# Fitting a minibinder to SecB

Our starting design is a 74-residue minibinder that lies along a strand of its target, the preprotein translocase subunit SecB from the Chryseobacterium group. Every structure and outcome here is computed, and none has been confirmed by experiment.

Target: MKKIDVNKFDADKLHFLSFKTIEENVSVPEFFNENLINEFDTTNKVDIAFNIEQKLIRAQFDIEVATISANEKEAKTNLKFVFIFKCDNMEELAKAQQKDAAEIDANLGFAVSAISHSTARGILLVKLSDNVFSDFILPIVKPKLPE

Starting binder: GPRYPLIKAENPEELVRKLEEAVDDDGANPFPFGFKLPGVENPRLKAEIKQRQTRDGKITSSVSFSVSDEPVEI

The binder's third strand pairs backbone to backbone with the target between Phe40 and Phe50. Binder Phe35 lies against target Ile104, while a binder loop brings Asn29 and Phe31 to target Ser113. All mutations are in the binder, and each trial is made from and compared with the current lead, initially this design.

## Trial 1

Q: How do P2R and V40W affect recognition of the target?

A: Predicted recognition is essentially the same. Binder position 2 finds no lasting partner either way. Binder Trp40 gives up valine's packing against target Ala102 but keeps the backbone hydrogen bond, which may matter more. We keep the starting design.

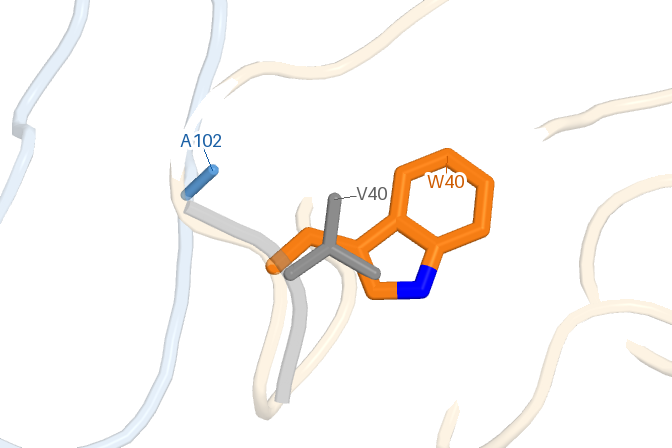
V40W beside target Ala102, with the old side chain gray, the new one orange and target residues blue. Here and below, any dashes link polar atoms that lie close in one sampled model; the text counts only contacts that most of the models share.

## Trial 2

Q: What consequence do G34N and Q51N have for binding?

A: Essentially none is predicted, and neither is kept. Binder Asn34 adds a hydrogen bond to the backbone of target Ala106. Binder Asn51, a shorter amide than glutamine, still pairs with target Thr42 and rests against Pro139.

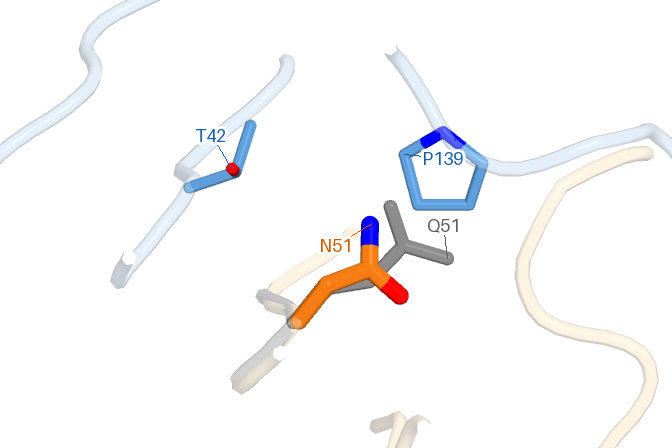
Q51N with target Thr42 and Pro139.

## Trial 3

Q: Does the Y4F variant lose affinity?

A: No, predicted affinity is preserved. Either ring in this binder loop lies against target Phe110 and Leu145, so tyrosine's hydroxyl seems dispensable. The current lead stands.

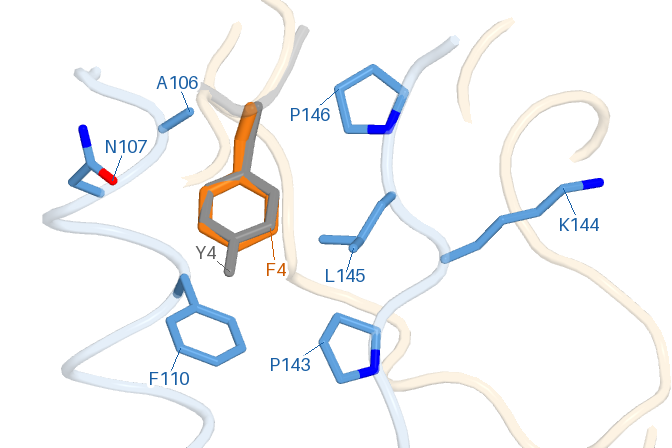
Y4F among target residues including Phe110 and Leu145.

## Trial 4

Q: What happens to recognition with P30K and G34H?

A: Predicted recognition suffers, and both are dropped. Binder Lys30 loses proline's contact with target His117. In the binder's second strand, His34 only grazes the target, and neighbouring Phe35 loses its pairing and packing with target Ile104. Either disturbance could be responsible.

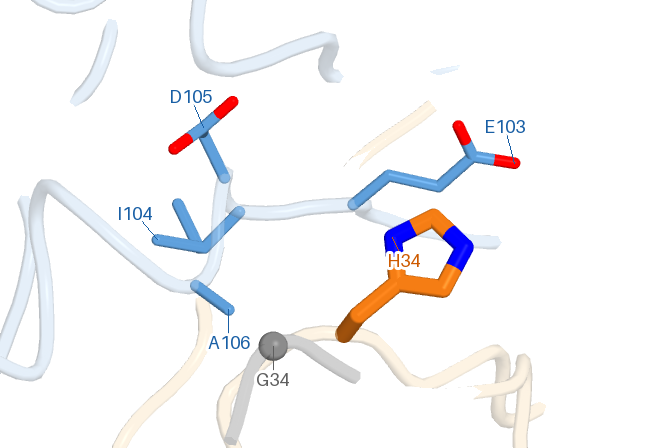
G34H with target Glu103, Ile104, Asp105 and Ala106.

## Trial 5

Q: What do V40Q and I74G do to binding?

A: Modelled binding weakens, so neither stays. Binder Gln40 trades packing against target Ala102 for an added backbone bond to Asp100. At the binder's tail, glycine cannot replace isoleucine against target Leu56, Arg58 and Ile84. Uncovering this largely nonpolar patch is a plausible cost, though the mutations are not separated.

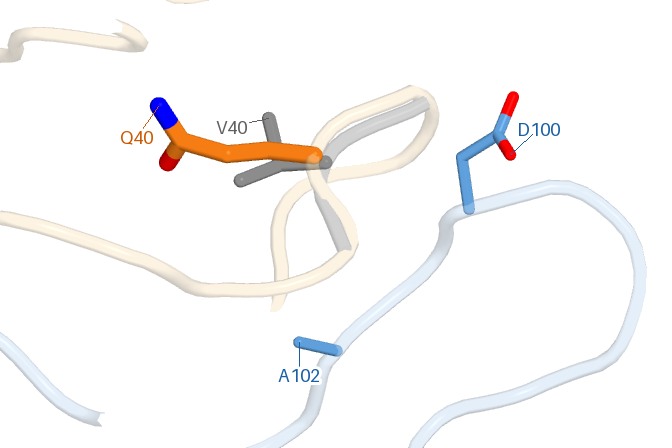
V40Q with target Asp100 and Ala102.

## Trial 6

Q: Does Q53L cost the binder affinity?

A: Yes, predicted affinity falls sharply, and we discard it. In the third strand, binder Gln53 pairs with target Phe40 and hydrogen-bonds to the backbone of Ile137. The leucine variant cannot be placed reliably, so its contacts are unknown. Leucine has no polar side-chain group, which suggests that the amide is an anchor.

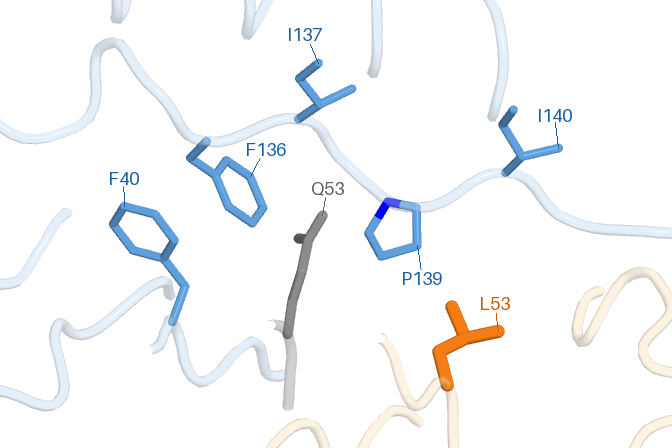
Q53L laid onto the earlier design's pose, near target Phe40, Phe136 and Ile137.

## Trial 7

Q: How well is the target recognised after P32S and K36A?

A: Predicted recognition improves, and this becomes the current lead. Binder Ser32 brushes target Ala106, Phe110, Pro143 and Lys144, where proline had no lasting contact. Binder Ala36 meets target Glu103 as lysine did, and binder Asn42 gains contact with target Asn51. Perhaps the loop settles better without a rigid proline, but the gain belongs to the pair.

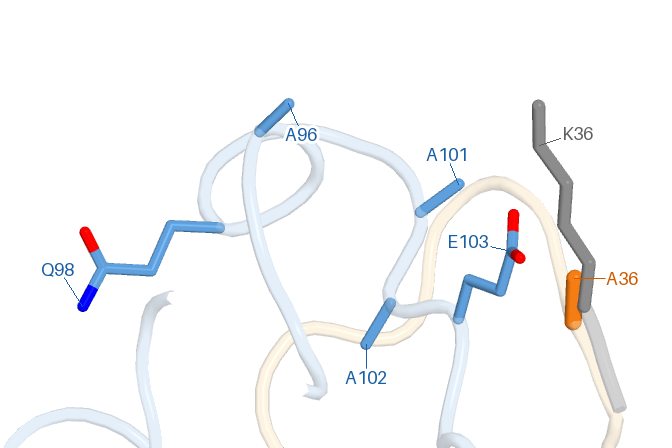
K36A near target Ala101, Ala102 and Glu103.

## Trial 8

Q: How does binding respond to F35Y and L45M?

A: It is predicted to weaken, so both are set aside. Binder Tyr35 keeps target Ile104 but loses Phe50, possibly because a hydroxyl suits that nonpolar spot poorly. Binder Met45 retains the backbone bond to target Ile48, though its more flexible side chain may also carry a cost.

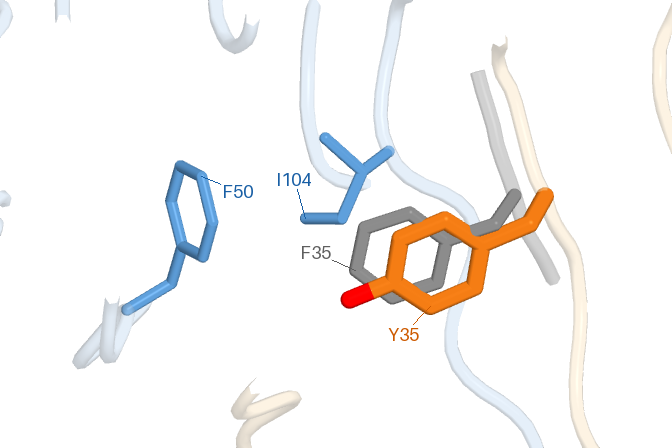
F35Y with target Phe50 and Ile104.

## Trial 9

Q: Is affinity lost with P38N and T54P?

A: No, predicted affinity rises, and both join the current lead. Binder loop residue Asn38 skims target Lys99 and Ala101, while binder Pro54 keeps threonine's contact with target Glu39. Binder Glu41 now packs and pairs with target Asp100, although binder Arg52 loses its salt bridge to target Asp41. The benefit may thus be indirect.

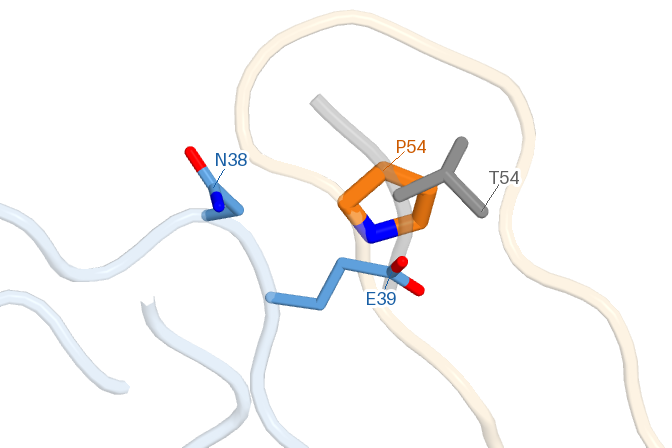
T54P with target Asn38 and Glu39.

## Trial 10

Q: What is the effect of P43M and Q53M on recognition?

A: Predicted recognition suffers badly, and neither is kept. Binder Met43 preserves proline's contacts. Binder Met53 lies against target Phe136 and Pro139 but loses the hydrogen bond to Ile137. Together with Q53L, this suggests that nonpolar bulk cannot replace the amide, although P43M may contribute.

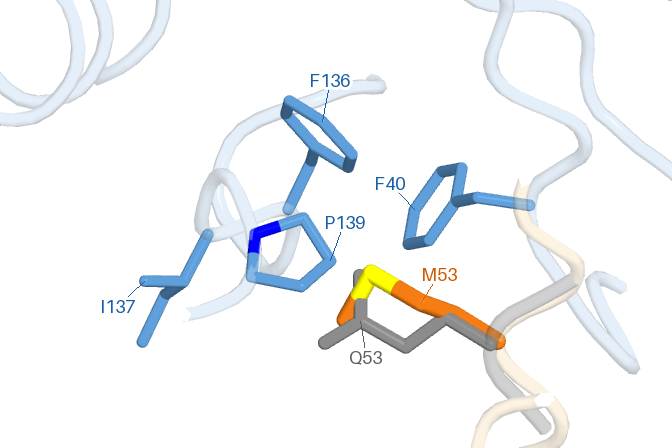
Q53M with target Phe40, Phe136, Ile137 and Pro139.

## Trial 11

Q: What follows for binding from P2Q and L45R?

A: Computed binding becomes much weaker, so the current lead stands. Binder Gln2 loses a faint contact with the target's tail. Binder Arg45 still pairs with target Ile48, but binder Phe35 loses its packing against target Phe50 and Ile104. A long, charged side chain may disrupt this hydrophobic cluster.

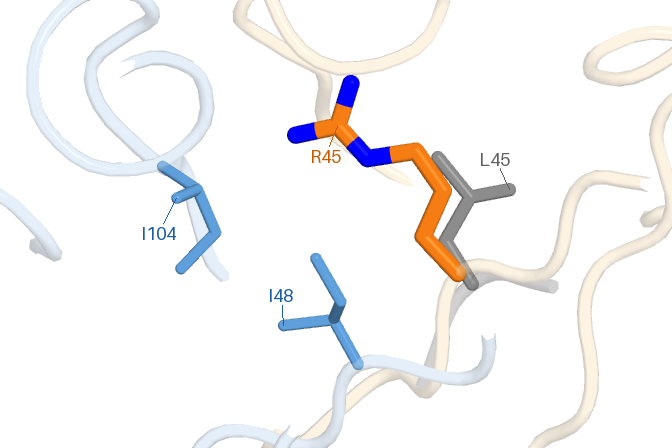
L45R with target Ile48 and Ile104.

## Trial 12

Q: Does the F31A variant give up affinity?

A: Yes, predicted affinity drops, so binder Phe31 stays. Its ring reaches from the loop to target Val46 and Ile48. Alanine keeps the backbone bond to target Phe110 and the contact with Ser113, but reaches neither aliphatic residue. That lost hydrophobic packing probably explains the drop.

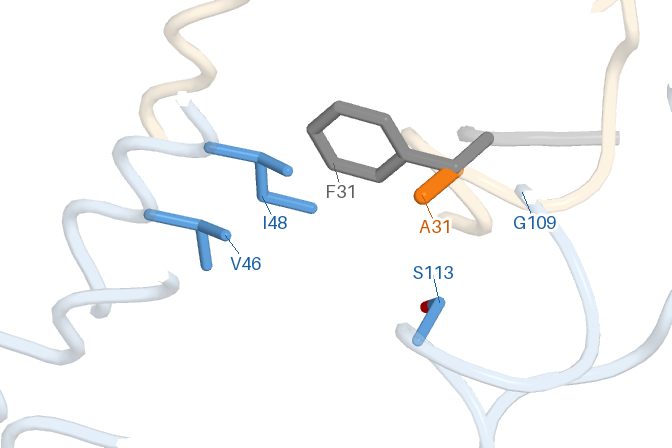
F31A with target Val46, Ile48, Gly109 and Ser113.

## Trial 13

Q: How does N29L bear on recognition?

A: Modelled recognition suffers, and we keep asparagine. Binder Leu29 adds contacts with target Ala114 and His117, yet gives up the side-chain hydrogen bond to Ser113. A well-placed polar group seems worth more in this loop than extra packing.

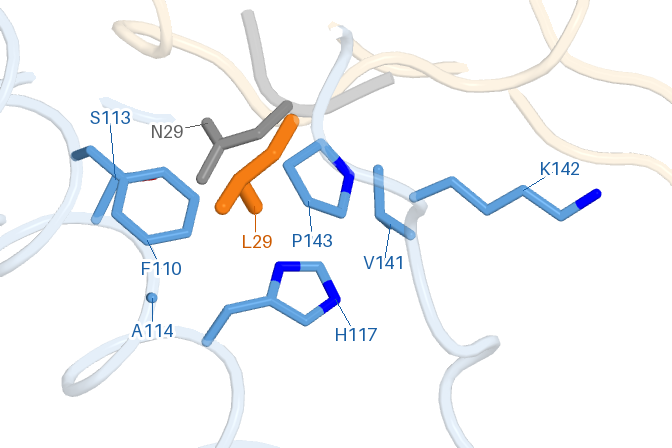
N29L near target Phe110, Ser113, Ala114 and His117.

## Trial 14

Q: What consequence do G39H and R55V have for binding?

A: Weaker binding is predicted, and both are dropped. Binder His39 gains a backbone bond to target Asp100. Binder Val55, short and uncharged, loses arginine's salt bridge to target Asp135 and hydrogen bond to the Ile37 backbone. Those losses may outweigh the gain, but neither mutation is tested alone.

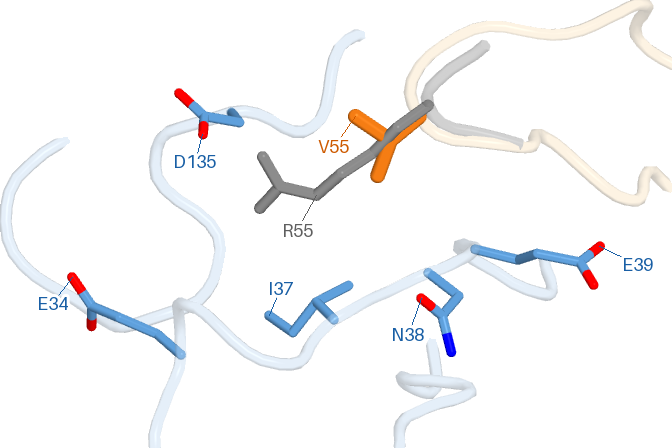
R55V near target Ile37, Asn38 and Asp135.

## Trial 15

Q: Do L45Y and I59F reduce affinity?

A: Yes, predicted affinity falls steeply, and neither stays. Binder Tyr45 reaches target Phe50 and Ile104, while binder Phe35 loses its contact with that Phe50, as though the rings compete for space. Binder Phe59 meets target Pro139 as isoleucine did, though its added bulk could also matter.

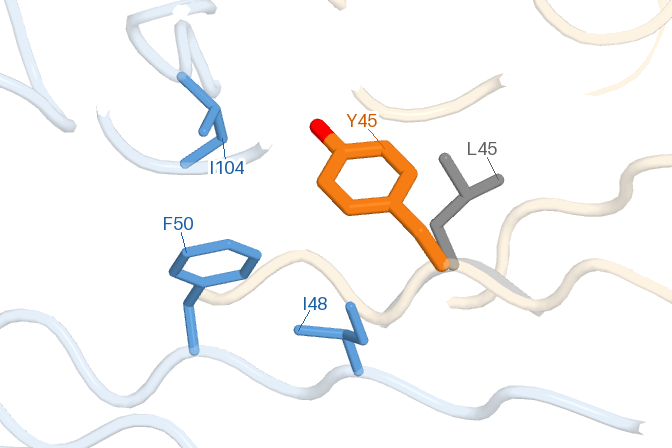
L45Y with target Ile48, Phe50 and Ile104.

## Trial 16

Q: What does A28I mean for recognition?

A: Predicted recognition improves, and the mutation enters the current lead. Alanine in this binder loop only grazes target Val141, Lys142 and Lys144, whereas isoleucine settles against Lys144. Lysine has a hydrocarbon stem beneath its charge, which likely suits the larger nonpolar side chain.

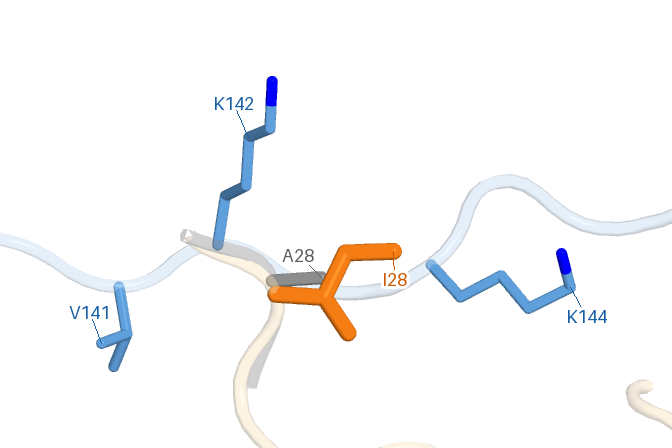
A28I with target Val141, Lys142 and Lys144.

## Trial 17

Q: How does binding fare with A22G and N42G?

A: It is predicted to be far weaker, and both are rejected. Binder Gly42 loses asparagine's contact with target Asn51 and its hydrogen bond to the Ile52 backbone. Binder Gly22 loses a light touch on target Lys144, and may also loosen the helix it sits in. We cannot apportion the damage.

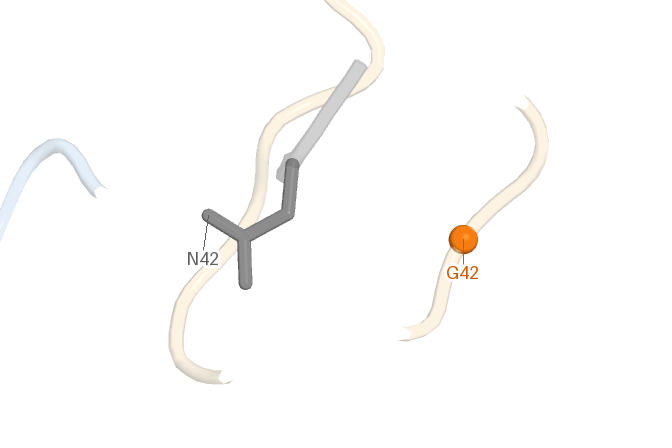
N42G, with the old binder laid onto the new pose and no target residue close enough to draw.

## Trial 18

Q: Does a variant with Y4F and P54T lose affinity?

A: No, computed affinity holds, and the current lead is unchanged. Binder Phe4 keeps target Ala106 and Pro146 and adds Asn107. The restored binder Thr54 rests against target Glu39, and binder Arg52 regains its salt bridge to target Asp41. Proline therefore seems inessential here.

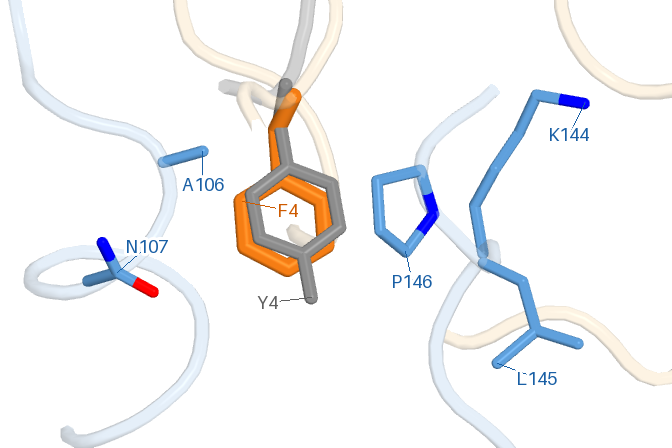
Y4F near target Ala106, Asn107 and Pro146.

## Trial 19

Q: How do G1Q and D26E influence recognition?

A: Predicted recognition looks much the same, and neither is adopted. Binder Gln1 just reaches target Asn107, and binder Glu26, like aspartate, only skirts target Lys142. Both positions appear peripheral.

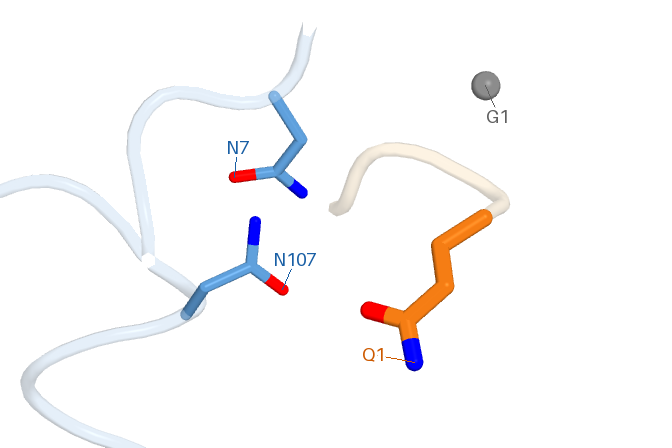
G1Q with target Asn7 and Asn107.

## What SecB wants from a binder

The best design carries P32S, K36A, P38N, T54P and A28I. It is predicted to bind far better than the start, with a confidently modelled interface.

Final binder: GPRYPLIKAENPEELVRKLEEAVDDDGINPFSFGFALNGVENPRLKAEIKQRQPRDGKITSSVSFSVSDEPVEI

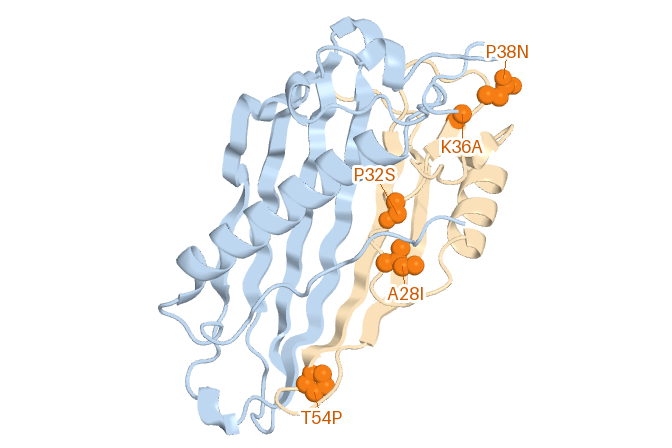
The final complex, with the target pale blue, the binder pale orange and side chains that differ from the start as orange spheres.

The predictions favor a binder strand paired along target Phe40 to Phe50, supported by precisely placed polar groups. Single mutations make the clearest case for amides at binder Gln53, facing the target Ile137 backbone, and binder Asn29, facing target Ser113. Paired mutations suggest also keeping binder Asn42 near target Ile52 and binder Arg55 near target Asp135.

They also favor hydrophobic side chains that fit: binder Phe31 against target Val46 and Ile48, and binder Ile28 against target Lys144. Less directly, they support binder Phe35 against target Phe50 and Ile104, leucine at binder position 45, and isoleucine at the binder's tail.

They disfavor replacing the anchoring amides with nonpolar residues or trimming binder Phe31. Charge or a large ring at binder position 45, and glycine in place of a contacting side chain, also look best avoided.